A histidine on a helix of this Methylococcaceae methyltransferase sits where a nonpolar surface meets a cluster of polar side chains, and its ring can both stack and hydrogen bond. The design facing it is a helical minibinder of 71 residues. Every structure and every effect on binding here is a computational judgment, not a measurement.

Target: MLHTDILVLLYHFAKHSKGAVLEIGSYLGGATVAMGYGIIDSAQSTPFVTIEPGGSYPHHPWLPTYDILTDLKSNLKKWQIDAYVSLESGNSRDEAVVNSVKQKFENKGIGLLCIDADGEINEDFTIYSHLLNPGAYLVVDDYFCGELKAVPTRNAIDALVDNKKIECLGIYGWGTWVGRVLSN

Starting binder: MDLVRAFRKVLIILSDRGDPGDVDVDEAIDIIAEETGDKEEVEEHKEEIEEFIEDLVRFLKRLNKVIGKDQ

Backbone model:
């Protein structure tokens, strides 16, 4: 679950995105709806894809669910942004999902990438980084948490910063990393 | 100046005021300039700051409308 400040930033970034919007890890669609409203208010035909493998999380402290994909689809329709986002139900690293994302983006690069940090960000970044436009915003959730799962994410992000592929703009909300893709 | 950090100051102003309609662009510029020490640089980005304030107001109004429809 994201802090309200992050949802406002995602709305703003999506509204003014210089390219397609990609979300990896929709969960129940909180960030998805914020970005969807940004796209609606942009009055542009911005491609937007959200990727969610599904499953359940009945013991989530704030947003419990027995069926992630069912609740996600219901929320996108309830908040009236389902016509502005393409849901890819699957794993972001599966070739079929990657090809579907590329096809839906056509010749557009990514202007905003939002990733739920589950410890596999290196693989996601490797697969999708060549689509990132210079100046694209990168938002990575759960970057600064005490779990061992966050260490691979921090290491991957820090390496990209050290290699001057991205720049850090700060840690916001409850540990959300925000940055920008560099052009060199 | 990093615009995202300037946007953070806008979000702090909203938290203090509680009403997005009360966030004033010129006041926000003064507050951001106090932190950066360069009011002229902040003024060069006035349009981007104003745009973010409008986006903040518009997003929160959308959120309130959706919550109201569910009640």
């Amino acid at each position: 679950m994201l802090h309200t400040d992050i949802l406002v930033l995602l709305y703003h970034f999506a509204k003014h995105s210089k390219g397609a919007v990609l979300e990896i890890g929709s969960y129940l669609g909180g960030a998805t709806v914020a970005m969807g409203y940004g796209i609606i208010d942009s009055a542009q035909s911005t491609p937007f894809v959200t990727i969610e493998p599904g499953g359940s999380y009945p013991h989530h402290p704030w947003l419990p669910t027995y069926d992630i994909l069912t609740d996600l689809k219901s929320n996108l329709k309830k908040w009236q942004i389902d016509a502005y986002v393409s849901l890819e139900s699957g794993n972001s690293r599966d070739e079929a999902v990657v090809n579907s994302v590329k096809q839906k983006f056509e010749n557009k690069g990514i202007g905003l990438l939002c990733i739920d940090a589950d410890g596999e960000i290196n693989e996601d970044f490797t697969i999708y980084s060549h689509l990132l436009n210079p100046g694209a915003y990168l938002v990575v959730d759960d970057y600064f948490c005490g779990e061992l799962k966050a260490v691979p994410t921090r290491n991957a992000i820090d390496a990209l910063v050290d290699n001057k592929k991205i720049e850090c703009l700060g840690i916001y909300g409850w540990g959300t990393w925000v940055g920008r893709v560099l052009s060199n | 100046m990093d615009l995202v950090r300037a946007f953070r100051k806008v979000l702090i102003i909203l938290s203090d005021r509680g009403d997005p309609g009360d966030v004033d662009v010129d006041e926000a510029i003064d507050i951001i300039a106090e932190e950066t020490g360069d009011k002229e640089e902040v003024e060069e980005h006035k349009e981007e700051i104003e745009e973010f304030i409008e986006d903040l107001v518009r997003f929160l109004k959308r959120l309130n409308k959706v919550i109201g429809k569910d009640q």

That histidine is target His12. Binder helices 1 and 3 flank it, with helix 1 reaching the target's strand residues Leu169 and Tyr172, and helix 3 running toward target Tyr37 and Trp79. All mutations are in the binder, and each variant is built on the template, the best design so far.

Given Asp2→Asn + Arg5→Gln + Arg8→Phe + Arg62→Lys, the model expects improved binding. On helix 1, Arg8 meets only target Tyr172, while Phe8 also covers target Asp5, Ile6 and Leu9, a largely nonpolar patch suited to a ring. Asn2, in the opening loop, gains a hydrogen bond to the backbone of target Leu169. Gln5 stays peripheral, and Lys62 on helix 3 preserves the salt bridge to target Asp41. No single mutation can take the credit, and all four enter the template.

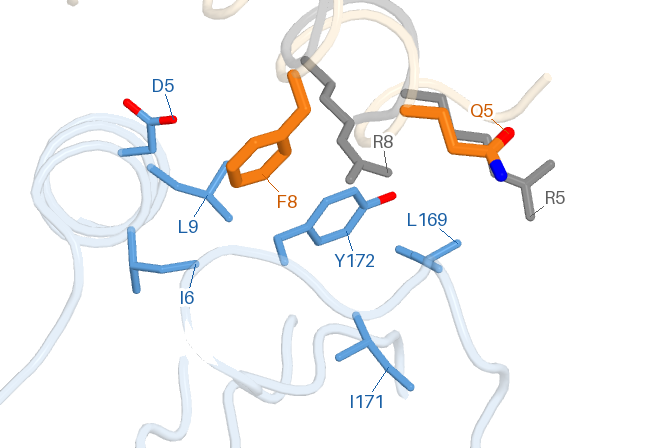
Arg8→Phe and Arg5→Gln near target Ile6, Leu9 and Tyr172, with old side chains gray, new ones orange and target residues blue. Each close-up shows one of several predicted models, with close polar atoms joined by dashes; only those that persist from model to model count as bonds in the text.

The Asn2→Thr + Val4→Ala + Leu11→Ala + His45→Asn variant should bind far less tightly than the template. The model cannot place it reliably. On helix 1, Val4 normally nestles against target Leu169, Tyr172 and Val178, and Leu11 against target Asp5, so the alanines plausibly leave gaps. Thr2 may forfeit the backbone bond, while His45 has no lasting contact to lose.

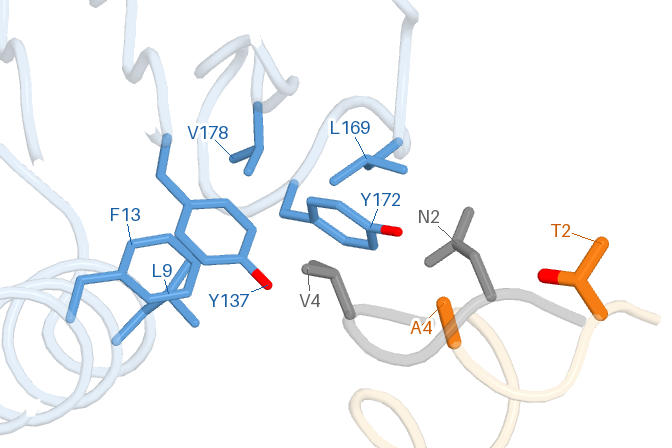
Val4→Ala and Asn2→Thr, overlaid on the template's pose, near target Leu169, Tyr172 and Val178.

I'd call Phe8→Leu + Arg58→His + Phe59→Glu a heavy predicted loser, with no dependable binding geometry. In the template, Phe59 on helix 3 lies across target Leu7, Val8, Tyr11 and Ala34. Burying a carboxylate there seems the likeliest cost, though position 8 also loses its ring. Removing Arg58 from beside the similarly positive target Lys15 is not enough to compensate.

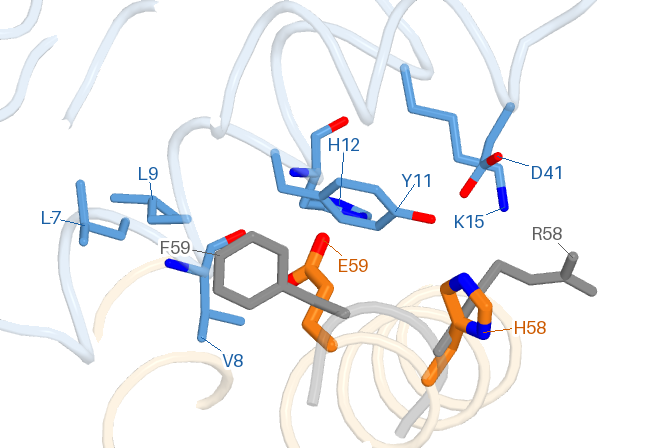
Phe59→Glu and Arg58→His, overlaid on the template's pose, near target Val8, Tyr11 and Lys15.

Predicted binding by Phe8→Val + Arg58→Leu + Lys62→Ile resembles that of the template, which stays. Val8 reaches only target Tyr172, and Ile62 gives up the salt bridge but lies against target Tyr11 as well as Tyr37. Leu58 removes the positive charge near target Lys15. Gains and losses may cancel, or these contacts may simply matter little.

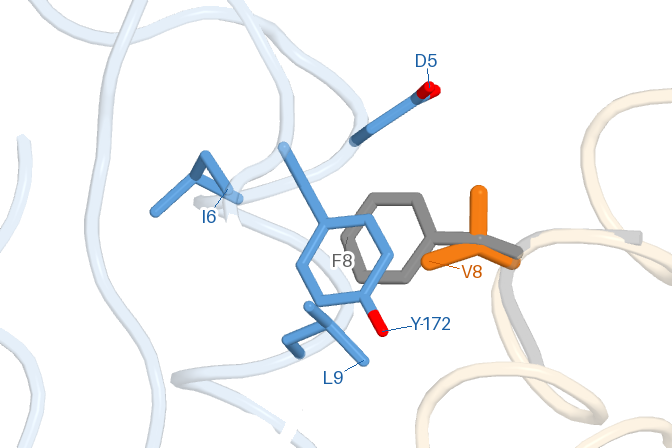
Phe8→Val beside target Asp5, Ile6, Leu9 and Tyr172.

Val4→Ala + Glu51→Lys + Asp55→Tyr vs. the template: much weaker in the prediction, with placement uncertain. Asp55 on helix 3 ordinarily hydrogen bonds to target His12 and His16 and pairs with target Lys15. Tyrosine is bulky and uncharged, and Lys51 reverses a charge beside target His16. Either could spoil this polar cluster, but the shortened position 4 is also a suspect.

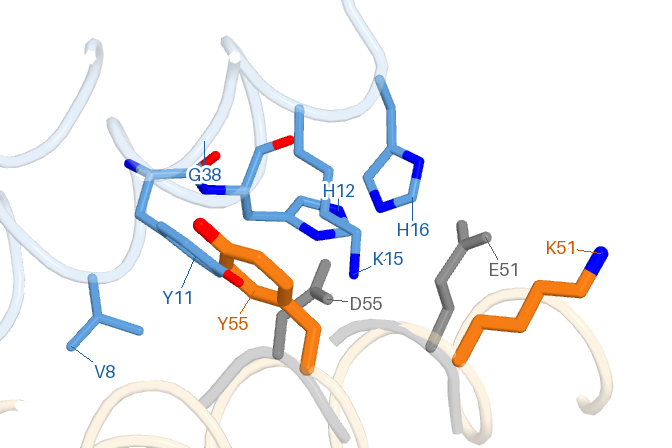
Asp55→Tyr and Glu51→Lys, overlaid on the template's pose, near target His12, Lys15 and His16.

Given Leu3→Glu + Phe8→Val + Phe52→Val, the model expects greatly diminished binding. Glu3, at the start of helix 1, gains a hydrogen bond to target Tyr137 and a salt bridge to target Arg180. On helix 3, however, Val52 loses the hold that phenylalanine has on target Val8, Leu9 and His12. Since valine at binder position 8 was tolerated earlier, I suspect position 52 most.

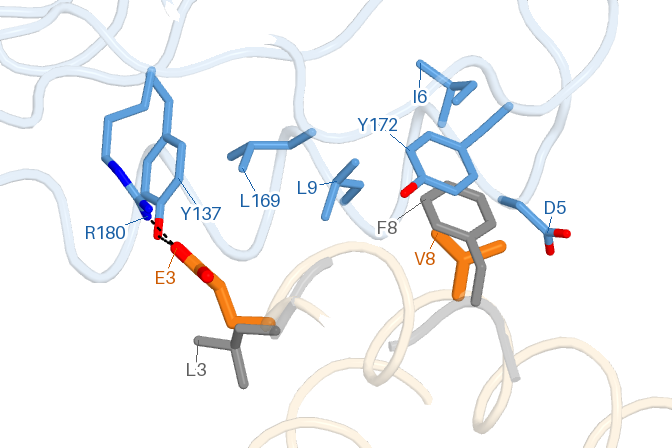
Phe8→Val and Leu3→Glu near target Tyr137, Tyr172 and Arg180.

The Val4→Phe + Phe8→Lys + Lys62→Leu + Val66→Phe variant should bind much less tightly than the template. Phe4 keeps valine's partners, but Asn2 loses target Leu169, perhaps because the ring shifts that end of the binder. Lys8 bonds to the backbone of target Ile171 while leaving target Ile6 and Leu9. On helix 3, Leu62 drops the salt bridge, and Phe66 adds target Tyr37 to its contact with Trp79.

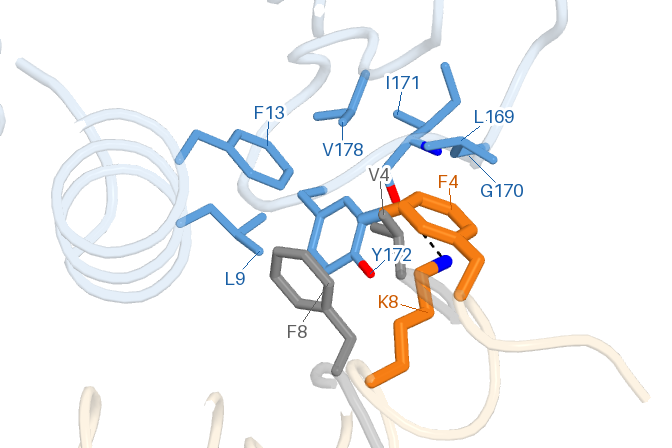
Val4→Phe and Phe8→Lys near target Leu169, Ile171 and Tyr172.

I'd call Phe8→Met + Ile31→Gln + Arg58→Gln neutral for predicted binding, so the template stands. Met8 retains target Leu9 and Tyr172, Gln58 grazes target Tyr11, and position 31 on helix 2 stays off the interface. Again, a nonaromatic hydrophobe at position 8 is tolerated alongside an uncharged position 58.

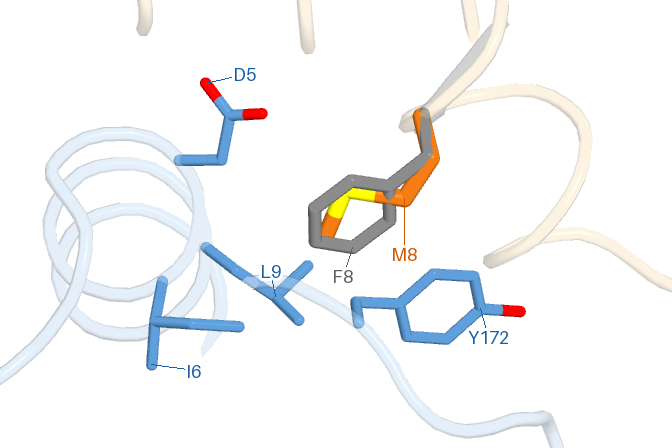
Phe8→Met beside target Ile6, Leu9 and Tyr172.

Modelled binding by Val4→Thr + Leu11→Phe + Leu56→Tyr + Lys69→Ile trails that of the template by a wide margin. Thr4 has valine's shape but loses target Val178, and its hydroxyl may suit that greasy spot poorly. Phe11 extends to target Val8 and Leu9 without rescuing the variant. On helix 3, Tyr56 meets target Val8 as leucine does, and position 69 remains unengaged.

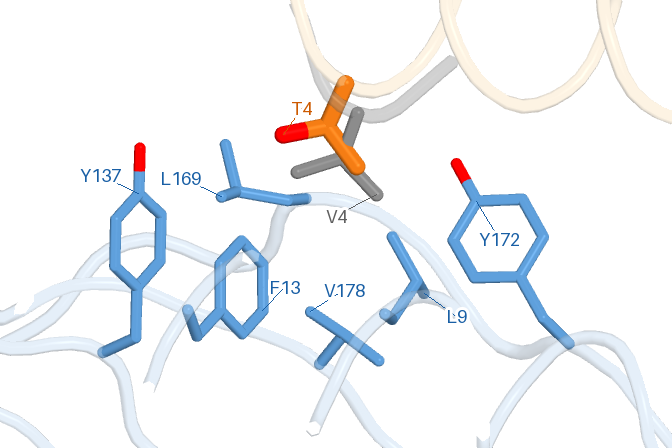
Val4→Thr beside target Leu169, Tyr172 and Val178.

Phe8→Trp + Glu51→Asp + Phe52→Asp + Asp55→Asn vs. the template: far weaker as computed, with no settled arrangement. Asp52 would present a charge to target Val8 and Leu9, and Asn55 cannot form the salt bridge to target Lys15. These likely costs obscure whether the larger Trp8 or shorter Asp51 is acceptable.

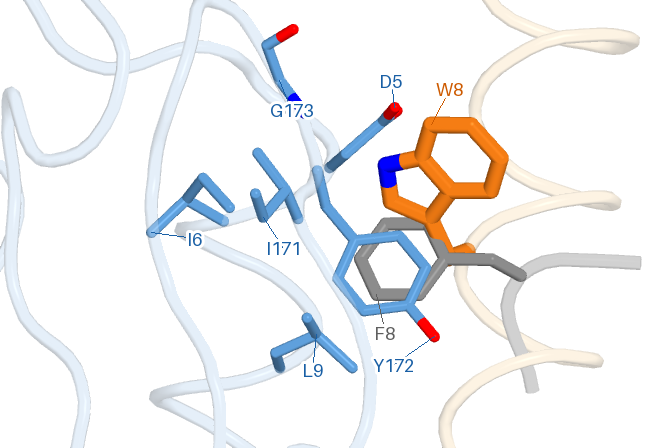
Phe8→Trp near target Ile6, Leu9 and Tyr172.

Given Val4→Pro + Phe52→Tyr, the model expects sharply diminished binding and offers no trustworthy complex. Proline could distort the start of helix 1 beside target Leu169, and tyrosine could force a hydroxyl into the close fit around target Val8, Leu9 and His12. The two effects cannot be separated.

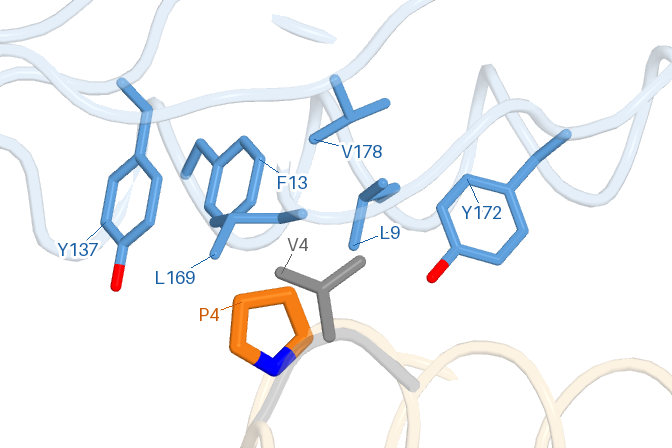
Val4→Pro near target Leu169, Tyr172 and Val178.

The Phe7→Tyr + Leu56→Tyr + Val66→Gln variant should bind more tightly than the template, and it takes over that role. On helix 1, Tyr7 keeps a ring against target His12 and adds a hydrogen bond to it, though contact with target Leu9 lapses. Gln66 still lies against target Trp79 and now bonds to the backbone of target Lys78. Tyr56 keeps target Val8, and Phe59 picks up target Tyr37. The new hydrogen bonds are a plausible source of the gain.

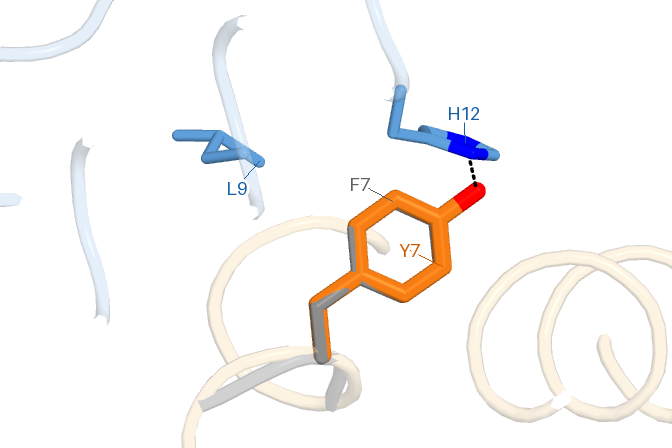
Phe7→Tyr beside target Leu9 and His12.

I'd call Glu51→Arg + Phe52→Tyr + Asp55→Asn a major predicted loser, and its docking is unresolved. Both acids facing the target's Lys15 and His16 region disappear, and an arginine arrives where it could repel the lysine. Tyr52 is present too, so charge alone cannot be blamed.

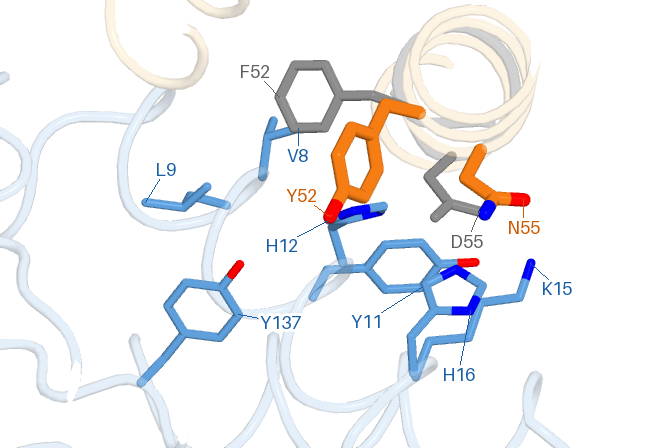
Asp55→Asn and Phe52→Tyr, overlaid on the template's pose, near target His12, Lys15 and His16.

Predicted binding by Val4→Glu + Tyr56→Phe falls far behind that of the template. Glu4 reaches target Tyr137 and Arg180 with a hydrogen bond and salt bridge, but leaves target Tyr172 and Val178, and Asn2 loses its backbone bond. Phe56 still touches target Val8. Position 4 is the likelier cause, with polar pairing apparently a poor substitute for valine's fit.

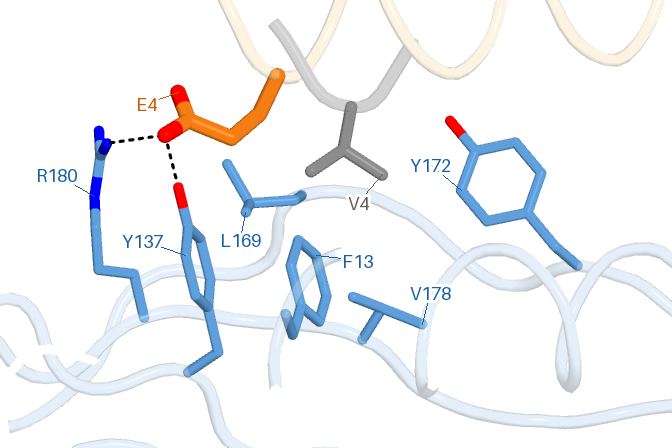
Val4→Glu among target Tyr137, Leu169, Val178 and Arg180.

Leu11→Arg + Gln66→Asn vs. the template: weaker, by prediction. Arg11 gains a salt bridge to target Asp5, while the shorter Asn66 bonds to target Tyr37 instead of the Lys78 backbone. Binder Val4 also loses target Val178, and Phe8 loses target Ile6. The new polar contacts may come at the price of a looser fit along helix 1.

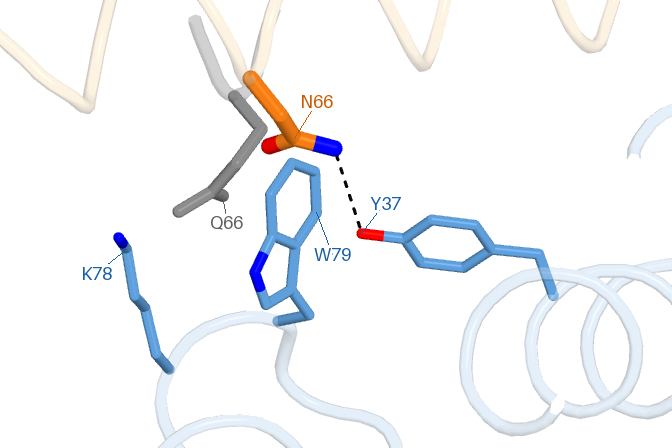
Gln66→Asn near target Tyr37, Lys78 and Trp79.

Given Tyr7→His + Phe8→Leu + Asp55→Gln + Arg58→Val, the model expects severely diminished binding and cannot settle on an orientation. Both hydrogen-bond partners of target His12 are replaced, and Gln55 has no charge for target Lys15. Positions 8 and 58 have tolerated other nonpolar residues, so positions 7 and 55 look more responsible.

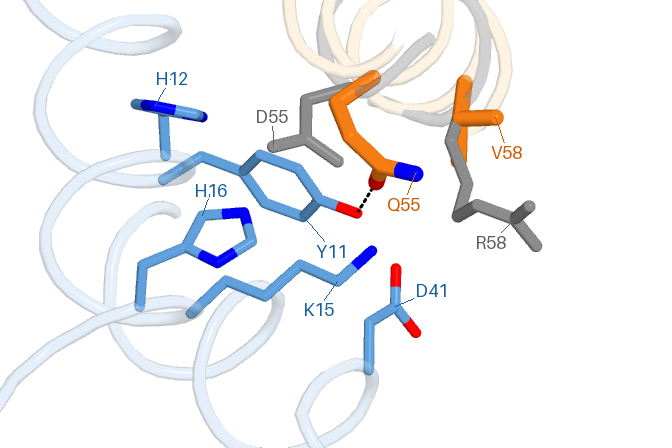
Asp55→Gln and Arg58→Val, overlaid on the template's pose, near target His12, Lys15 and His16.

The Leu3→Val + Ile67→Leu variant should bind more tightly than the template, and both mutations are kept. Val3 only brushes target Tyr137 and Arg180, and Leu67, late in helix 3, comes just within reach of target Trp79. Binder Tyr7 regains target Leu9, and Glu51 now meets target His12. These small changes do not clearly explain the gain.

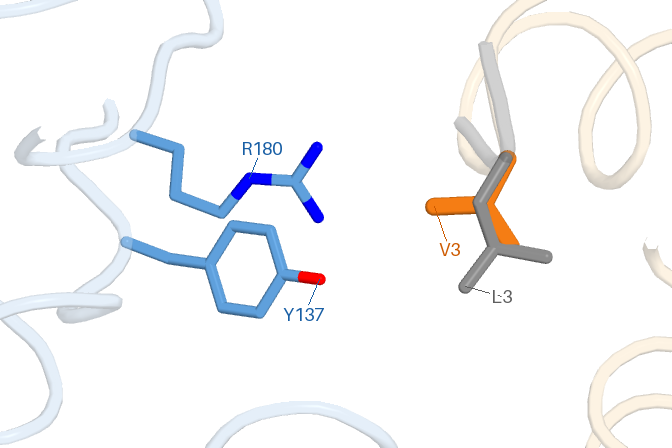
Leu3→Val near target Tyr137 and Arg180.

That variant is the best overall, with a confidently modelled interface and predicted binding far better than the start.

Final binder: MNVVQAYFKVLIILSDRGDPGDVDVDEAIDIIAEETGDKEEVEEHKEEIEEFIEDYVRFLKKLNKQLGKDQ

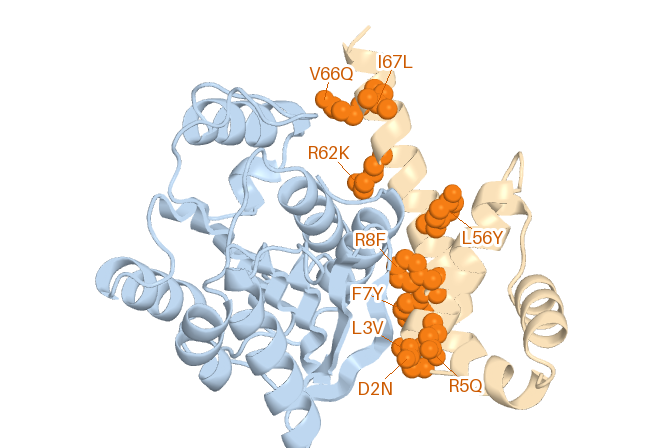
The final complex, with the target pale blue, the binder pale orange and side chains that differ from the start as orange spheres.

The predictions favor a nonpolar core with well-placed polar partners around it, though mutations always came in groups and each assignment is an inference. The target appears to want valine at binder position 4 against its Leu169, Tyr172 and Val178, phenylalanines at 52 and 59 over its first helix, and aspartate at 55 for its His12, Lys15 and His16. Every variant altering one of these positions is predicted to bind far worse.

Around that core, the favored binder has Asn2 and Gln66 bonding to target backbone, Tyr7 bonding to target His12, leucine at 11 and an acid at 51. Position 8 suits a hydrophobe such as phenylalanine, while 58 and 62 appear more permissive. The predictions argue against resizing Val4 or making it polar, putting charge at 52 or 59, neutralizing Asp55, and giving up close nonpolar fit for an extra salt bridge.